The site on HB, a protein from Eubacteriales, asked a binder to solve two chemical problems at once: to cover a hydrophobic patch on a largely helical body, and to engage an arginine-rich arm of strands with exposed backbone.

The target sequence: MNKTELIAAVAEDVGVGKKDTEQVLNAFFSTVQETLKQNDKVQIPGFGSFEVRERAARTGRNPHTGETIEIAAAKVPAFKPEKGLKDAIQ

The starting minibinder, 93 residues long: GEDAYILLEDENVLAYLDKDEDGDIVLYVLEIKKEGDDNPAAMSMIVNDPEKAAKLLEKALKESKDPMQAFFELMFILMYEINPEAMKKFLKQ

Modelled complex:
């Protein structure tokens, strides 16, 4: 499934136009991003949550070239699926 | 060999897979900060099928040069395929 197919499926299921559906998804993205910049969480019951997590510094390796880069420690926004969703993925 | 597995690195984006302390595989997508950009972005999520996630991310990045939009598109696709009922409830609000 790609973005176009997702928008079409959601639009049909909700009973609204594809253009309005795309605008809602884009607005959701922008709102989540802005909320995380304020260091707040976004919790969506039945779906999951977005929150800022700390990630330690890491060495990254390109498996094709063998070259490495240093990835600095940072606070990284993370999406965490709800527990019931993880269980369905078995 | 405990290095993070780089999926993509270019002028605009760094994407990689890494294990967390719990043993979960996490996909990271970071926007490369340019000079004067005071709003760099990063996102991550746990992925159960890292090969599928990597392929979907690559396709999304070819269609959009905005790494964060590509990440959210990937997230919605994976969640809709896994649990469409939860997705429908979220979108009908």
């Amino acid at each position: 499934m790609n973005k176009t197919e997702l928008i079409a499926a959601v639009a049909e299921d909700v009973g609204v136009g594809k253009k309005d559906t795309e605008q809602v998804l884009n607005a959701f993205f922008s709102t989540v991003q802005e909320t995380l910049k304020q260091n707040d969480k976004v919790q969506i019951p039945g779906f999951g949550s977005f929150e800022v997590r700390e990630r330690a510094a890491r060495t990254g390796r390109n498996p094709h070239t063998g070259e490495t880069i240093e990835i600095a420690a940072a606070k990284v926004p993370a999406f965490k699926p709800e527990k019931g969703l993880k269980d369905a993925i078995q | 060999g405990e290095d993070a597995y780089i999926l993509l690195e270019d002028e605009n984006v760094l994407a990689y897979l890494d294990k967390d302390e719990d043993g979960d595989i996490v996909l990271y997508v970071l926007e490369i900060k340019k000079e004067g950009d005071d709003n760099p972005a990063a996102m991550s999520m746990i992925v159960n099928d890292p090969e599928k996630a990597a392929k979907l991310l690559e396709k999304a990045l070819k269609e959009s040069k905005d790494p964060m939009q590509a990440f959210f598109e990937l997230m919605f696709i994976l969640m809709y395929e896994i649990n469409p009922e939860a997705m429908k409830k979220f979108l009908k609000q």

The binder began with its strands along the arm and its second and third helices over the patch. All structures and binding changes here were computed from predicted interfaces, and none was measured.

Following A4V, the complex showed essentially unchanged predicted binding. In the binder's first strand, alanine had made backbone hydrogen bonds with target T59 and R61. Valine touched target R58 but kept only the T59 bond, and neighbouring binder residues lost contacts. The start remained the running best.

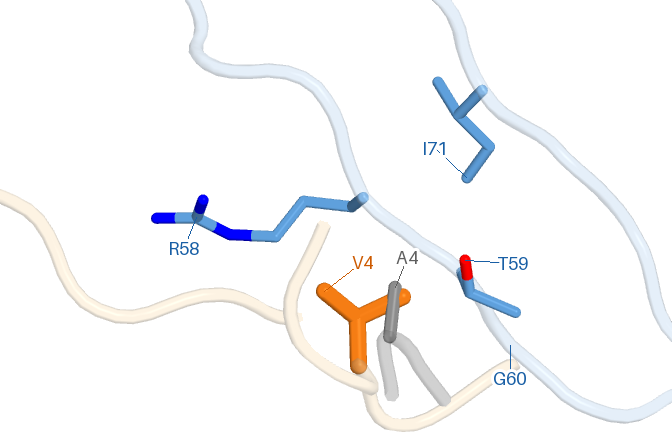
A4V, with the old side chain gray, the new one orange, and target residues including R58 and T59 blue. These views use one predicted model apiece and draw its polar contacts as dashes; only those that persist from model to model count as bonds in the text.

Introducing I6Y decreased the predicted affinity. Isoleucine, also in the first strand, had fitted against target G60, R61 and I69 while pairing its backbone with R61. The variant could not be placed reliably, so crowding by the larger ring was only a plausible explanation.

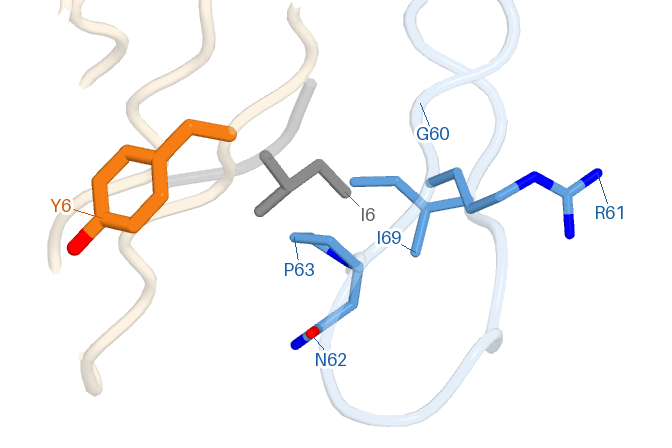
I6Y laid onto the earlier pose, beside target G60, R61 and I69.

Y16H, I46L and F90K together sent predicted binding far below the running best. Binder Y16 had hydrogen-bonded to target R55, I46 had grazed target F79, and F90 had rested on target F28 and I44. No dependable pose emerged. Burying a lysine in that greasy patch was probably costly, but the mutations were not separated.

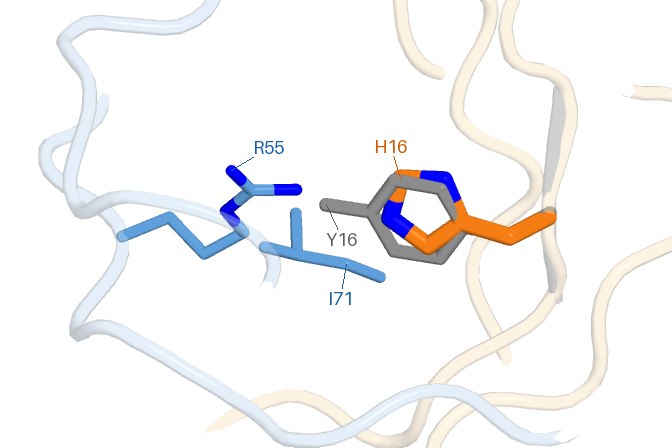
Y16H beside target R55 and I71.

The I82A variant looked like a better binder in the prediction and became the running best. At the end of the second helix, isoleucine had contacted target L85 and I89, whereas alanine kept only I89. Binder E81 now reached target M1, and binder F90 reached target F47, suggesting that the smaller side chain let the helices settle more comfortably.

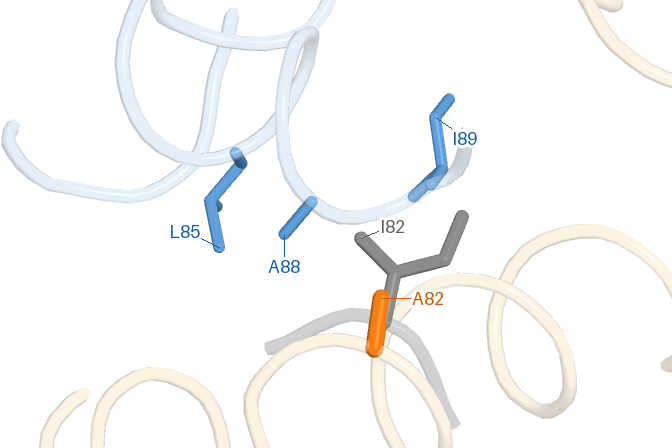
I82A near target L85, A88 and I89.

With E2L and L14F in place, predicted binding fell. Binder position 2 kept its backbone hydrogen bond to target R58. In the second strand, leucine had spanned target I69 and I71, but phenylalanine met only I71, and binder E9 also lost I69. The rigid ring may have fitted the arm poorly, though E2L could have contributed.

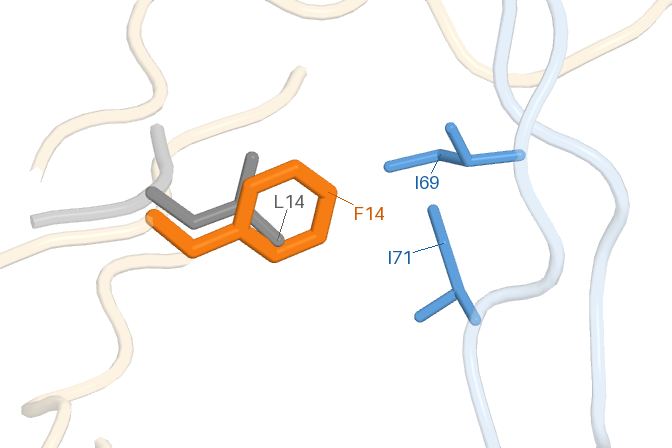
L14F beside target I69 and I71.

Owing to I77L and K88N, the modelled complex weakened. Isoleucine in the second helix had covered target M1, N2 and L6, while leucine reached only M1. Asparagine in the third helix hydrogen-bonded to target D13, but replaced a positive charge beside that acid. Either change could have accounted for the loss.

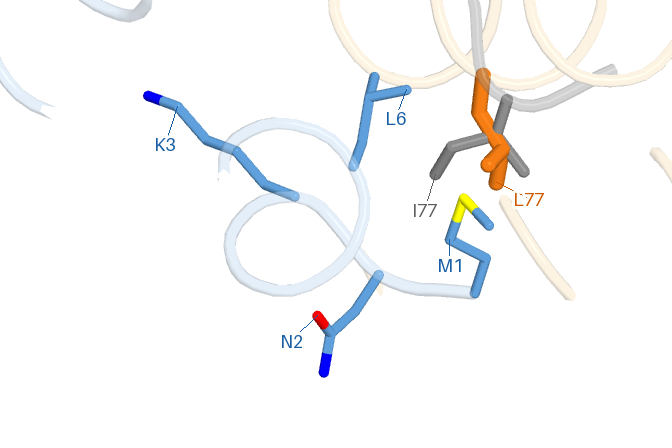
I77L among target M1, N2, K3 and L6.

Following L91F, the complex showed about the same predicted binding. Leucine in the third helix had touched target V10, and the ring extended to L25 as well. That extra reach brought no clear benefit here, so the running best kept leucine.

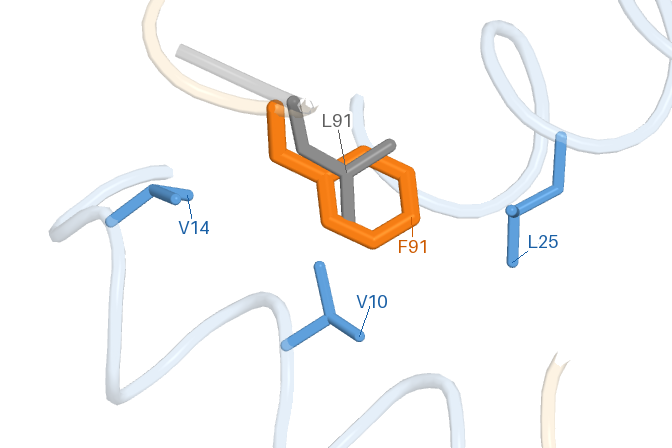
L91F near target V10, V14 and L25.

Introducing I6K, Y28F and I77L sharply decreased the predicted affinity, leaving the binding geometry uncertain. Binder I6 had nestled among target G60, R61, N62 and I69, where lysine would bring positive charge to an already basic arm. Binder Y28, beside target R55 and V76, lost its hydroxyl, and I77L had earlier shed contacts, so the blame could not be assigned to one mutation.

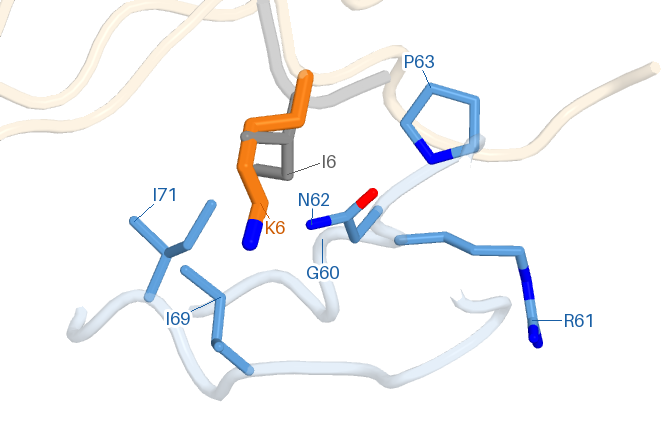
I6K laid onto the earlier pose, beside target G60, R61, N62 and I69.

A41K and E73D moved predicted binding above the running best, and both were carried forward. The loop alanine had made no steady contact, and lysine only brushed target Q33. Aspartate in the second helix kept the salt bridge that glutamate had made with target K3. These contacts did not explain the gain.

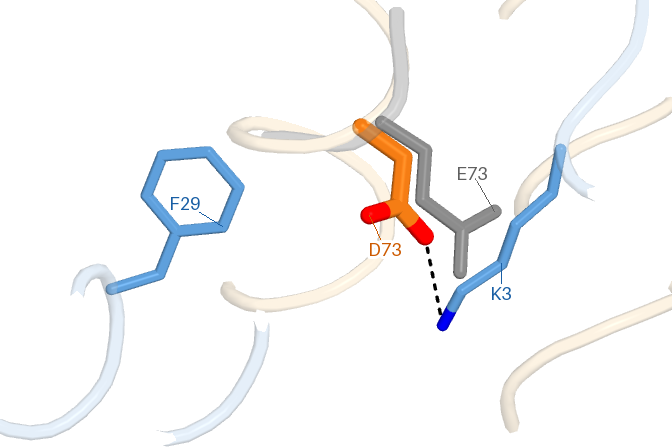
E73D with target K3 and F29.

The variant carrying F76M, F90L and L91F looked neither better nor worse than the running best in the prediction. Binder L90 traded target G46 for F28 while retaining I44 and F47, and binder F91 spread from target V10 to V14, T21, V24 and L25. Methionine gained target F28 but gave up L25 and F29. Gains and losses may have cancelled, and the set was left behind.

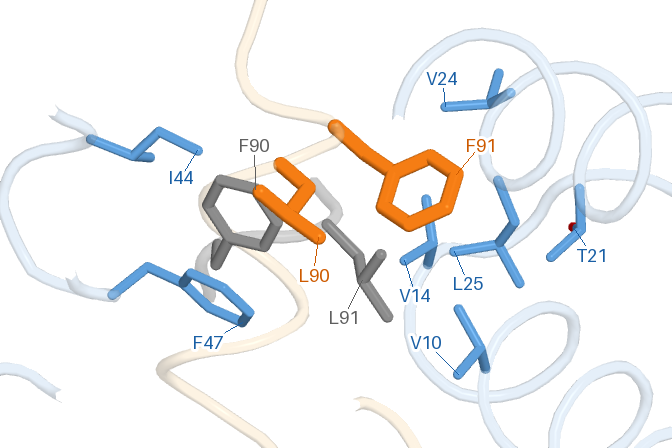
F90L and L91F, with the old binder laid onto the new pose, near target V10, L25, I44 and F47.

With Y5H and A86R in place, computed binding dropped. Histidine preserved tyrosine's contact with target P63. Arginine in the third helix kept alanine's contact with target L85 and hydrogen-bonded to the backbone of G46, but binder F90 lost target F47 and binder F72 lost target V32. The new polar bond perhaps failed to repay the lost hydrophobic contact.

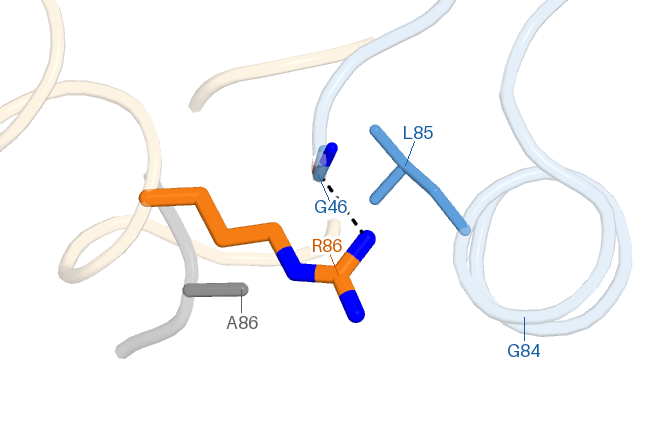
A86R near target G46, G84 and L85.

Owing to F76Y and A86L, the complex was predicted to weaken. Binder F76 had lain against target L25, F29 and F47; tyrosine shifted to L6, L25 and F28, hydrogen-bonding to the L25 backbone. Binder L86 picked up target F47 as binder M75 lost it. A hydroxyl may have been unwelcome in so nonpolar a pocket, although it was not tested alone.

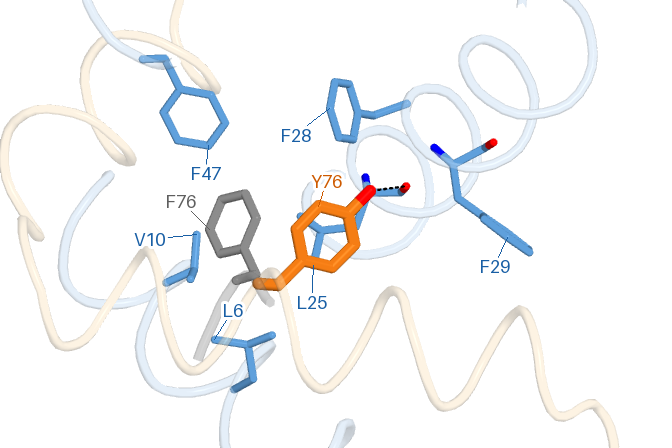
F76Y among target L6, L25, F28 and F47.

Following M79V, predicted binding was about unchanged, and methionine stayed. In the second helix, valine retained target F47, F79 and L85 but no longer reached P81. A shorter hydrophobic side chain apparently sufficed, perhaps helped by new polar contacts elsewhere with target K86.

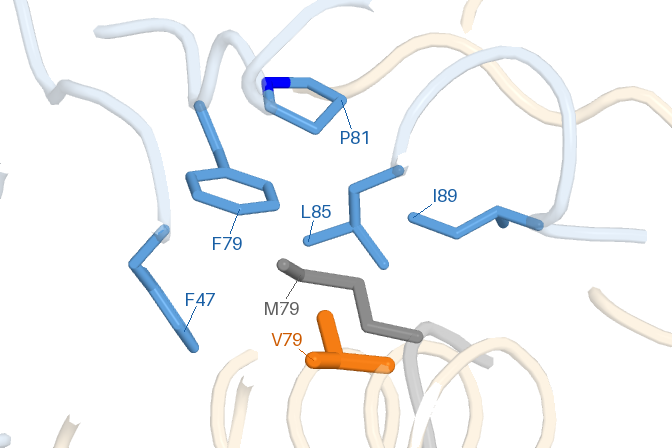
M79V near target F47, F79, P81 and L85.

Introducing I6L, M79I and F90L left the predicted affinity roughly where it was, and the running best stood. Binder L6 reproduced isoleucine's contacts, including the backbone pairing with target R61. Binder I79 lost target P81, and binder L90 again exchanged target G46 for F28. These conservative swaps seemed to preserve the overall fit.

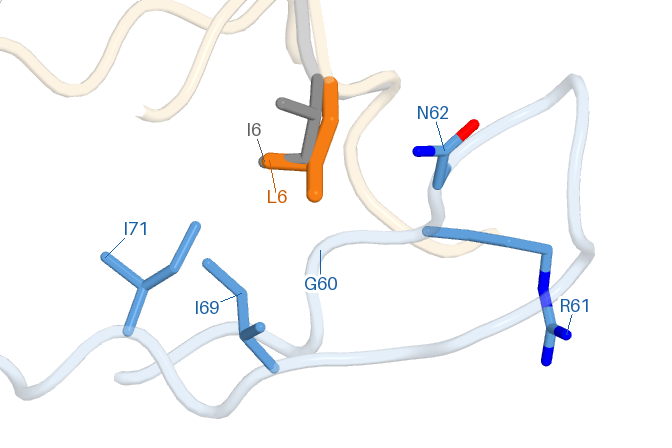
I6L beside target G60, R61, N62 and I69.

I6L, F90L and L91F took predicted binding up, giving a new running best. Binder L6 held the arm as before, L90 sat against target F28, I44 and F47, and binder F91 covered target V10, V14, T21, V24 and L25, where leucine had met only V10. Since L91F alone had been neutral, the smaller neighbour at binder position 90 may have given the ring room to seat, but the gain belonged to the combination.

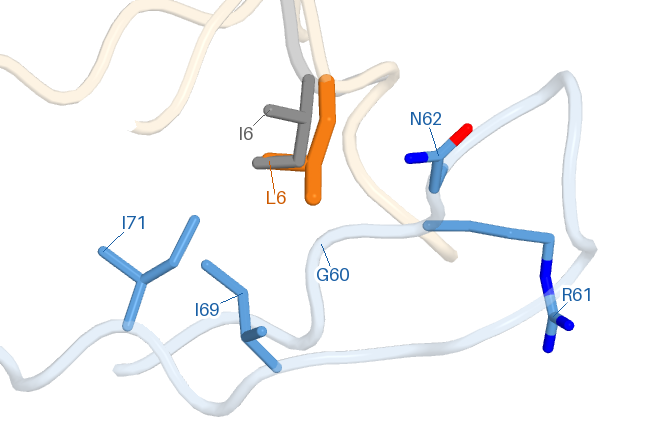
I6L with target R61, N62, I69 and I71.

The F76M variant looked like a worse binder than the running best in the prediction. Phenylalanine had bridged target L6, L25, F28 and F47, and methionine kept only F28 and F47. The broad ring probably filled this pocket better, which also suggested that F76M had masked a benefit in its earlier round with F90L and L91F.

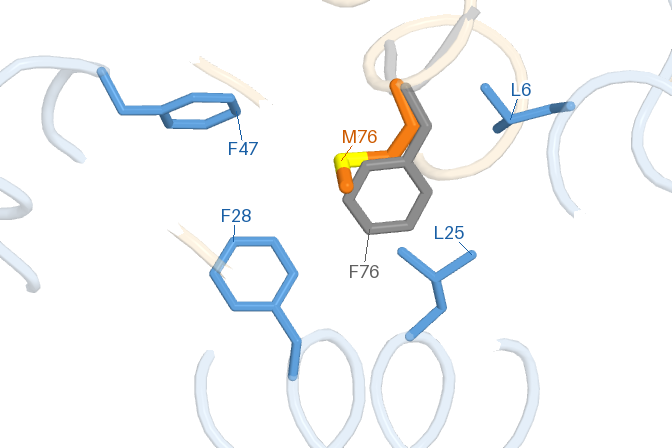
F76M among target L6, L25, F28 and F47.

With L30Q and F76M in place, predicted binding fell. In the third strand, leucine had only skimmed target R55 and I71, and glutamine formed a hydrogen bond to R55. Methionine, however, made just glancing contact with the pocket that phenylalanine had occupied, and the new bond apparently could not compensate.

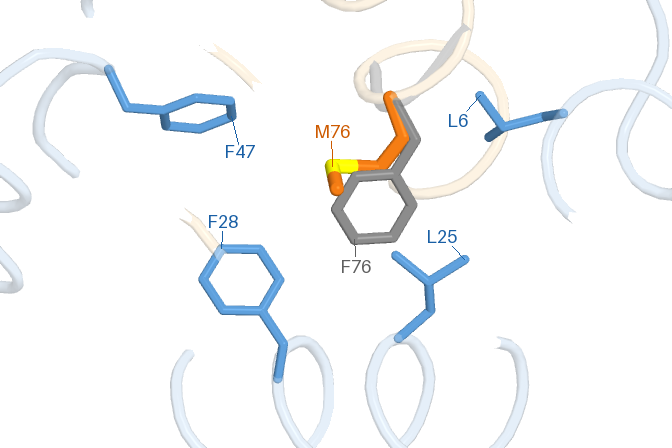
F76M with target L6, L25, F28 and F47 around it.

The best design overall carried I6L, A41K, E73D, I82A, F90L and L91F. It was predicted to bind far better than the start, with a confidently modelled interface.

Its sequence: GEDAYLLLEDENVLAYLDKDEDGDIVLYVLEIKKEGDDNPKAMSMIVNDPEKAAKLLEKALKESKDPMQAFFDLMFILMYEANPEAMKKLFKQ

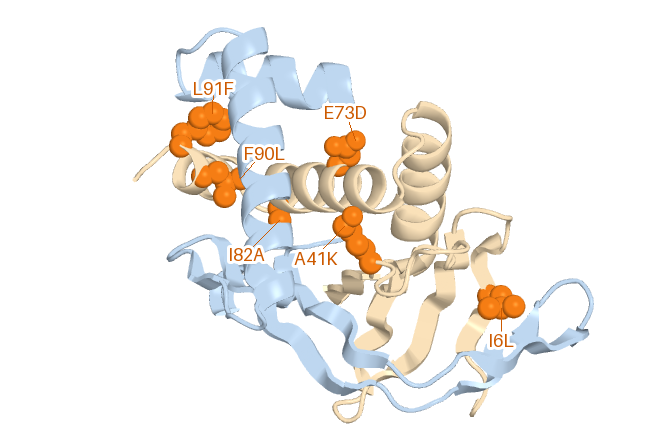
The whole final complex, with the target pale blue, the binder pale orange and the side chains that differ from the start as orange spheres.

On the target's helical body, the predictions favored well-fitted hydrophobic side chains: phenylalanine at binder position 76, leucine at 90 paired with phenylalanine at 91, and a small residue at 82. Position 79 tolerated several nonpolar shapes, and either acid at 73 paired with target K3. Along the target's strands, they favored backbone pairing through binder positions 4, 6 and 44, with isoleucine or leucine at 6, while binder L14, Y16 and I77 were retained throughout. They disfavored tyrosine at binder position 6 and methionine at 76. Less certainly, because these came with other mutations, they also argued against lysine at 6 or 90, tyrosine at 76, leucine at 77 and bulkier residues at 14 or 86.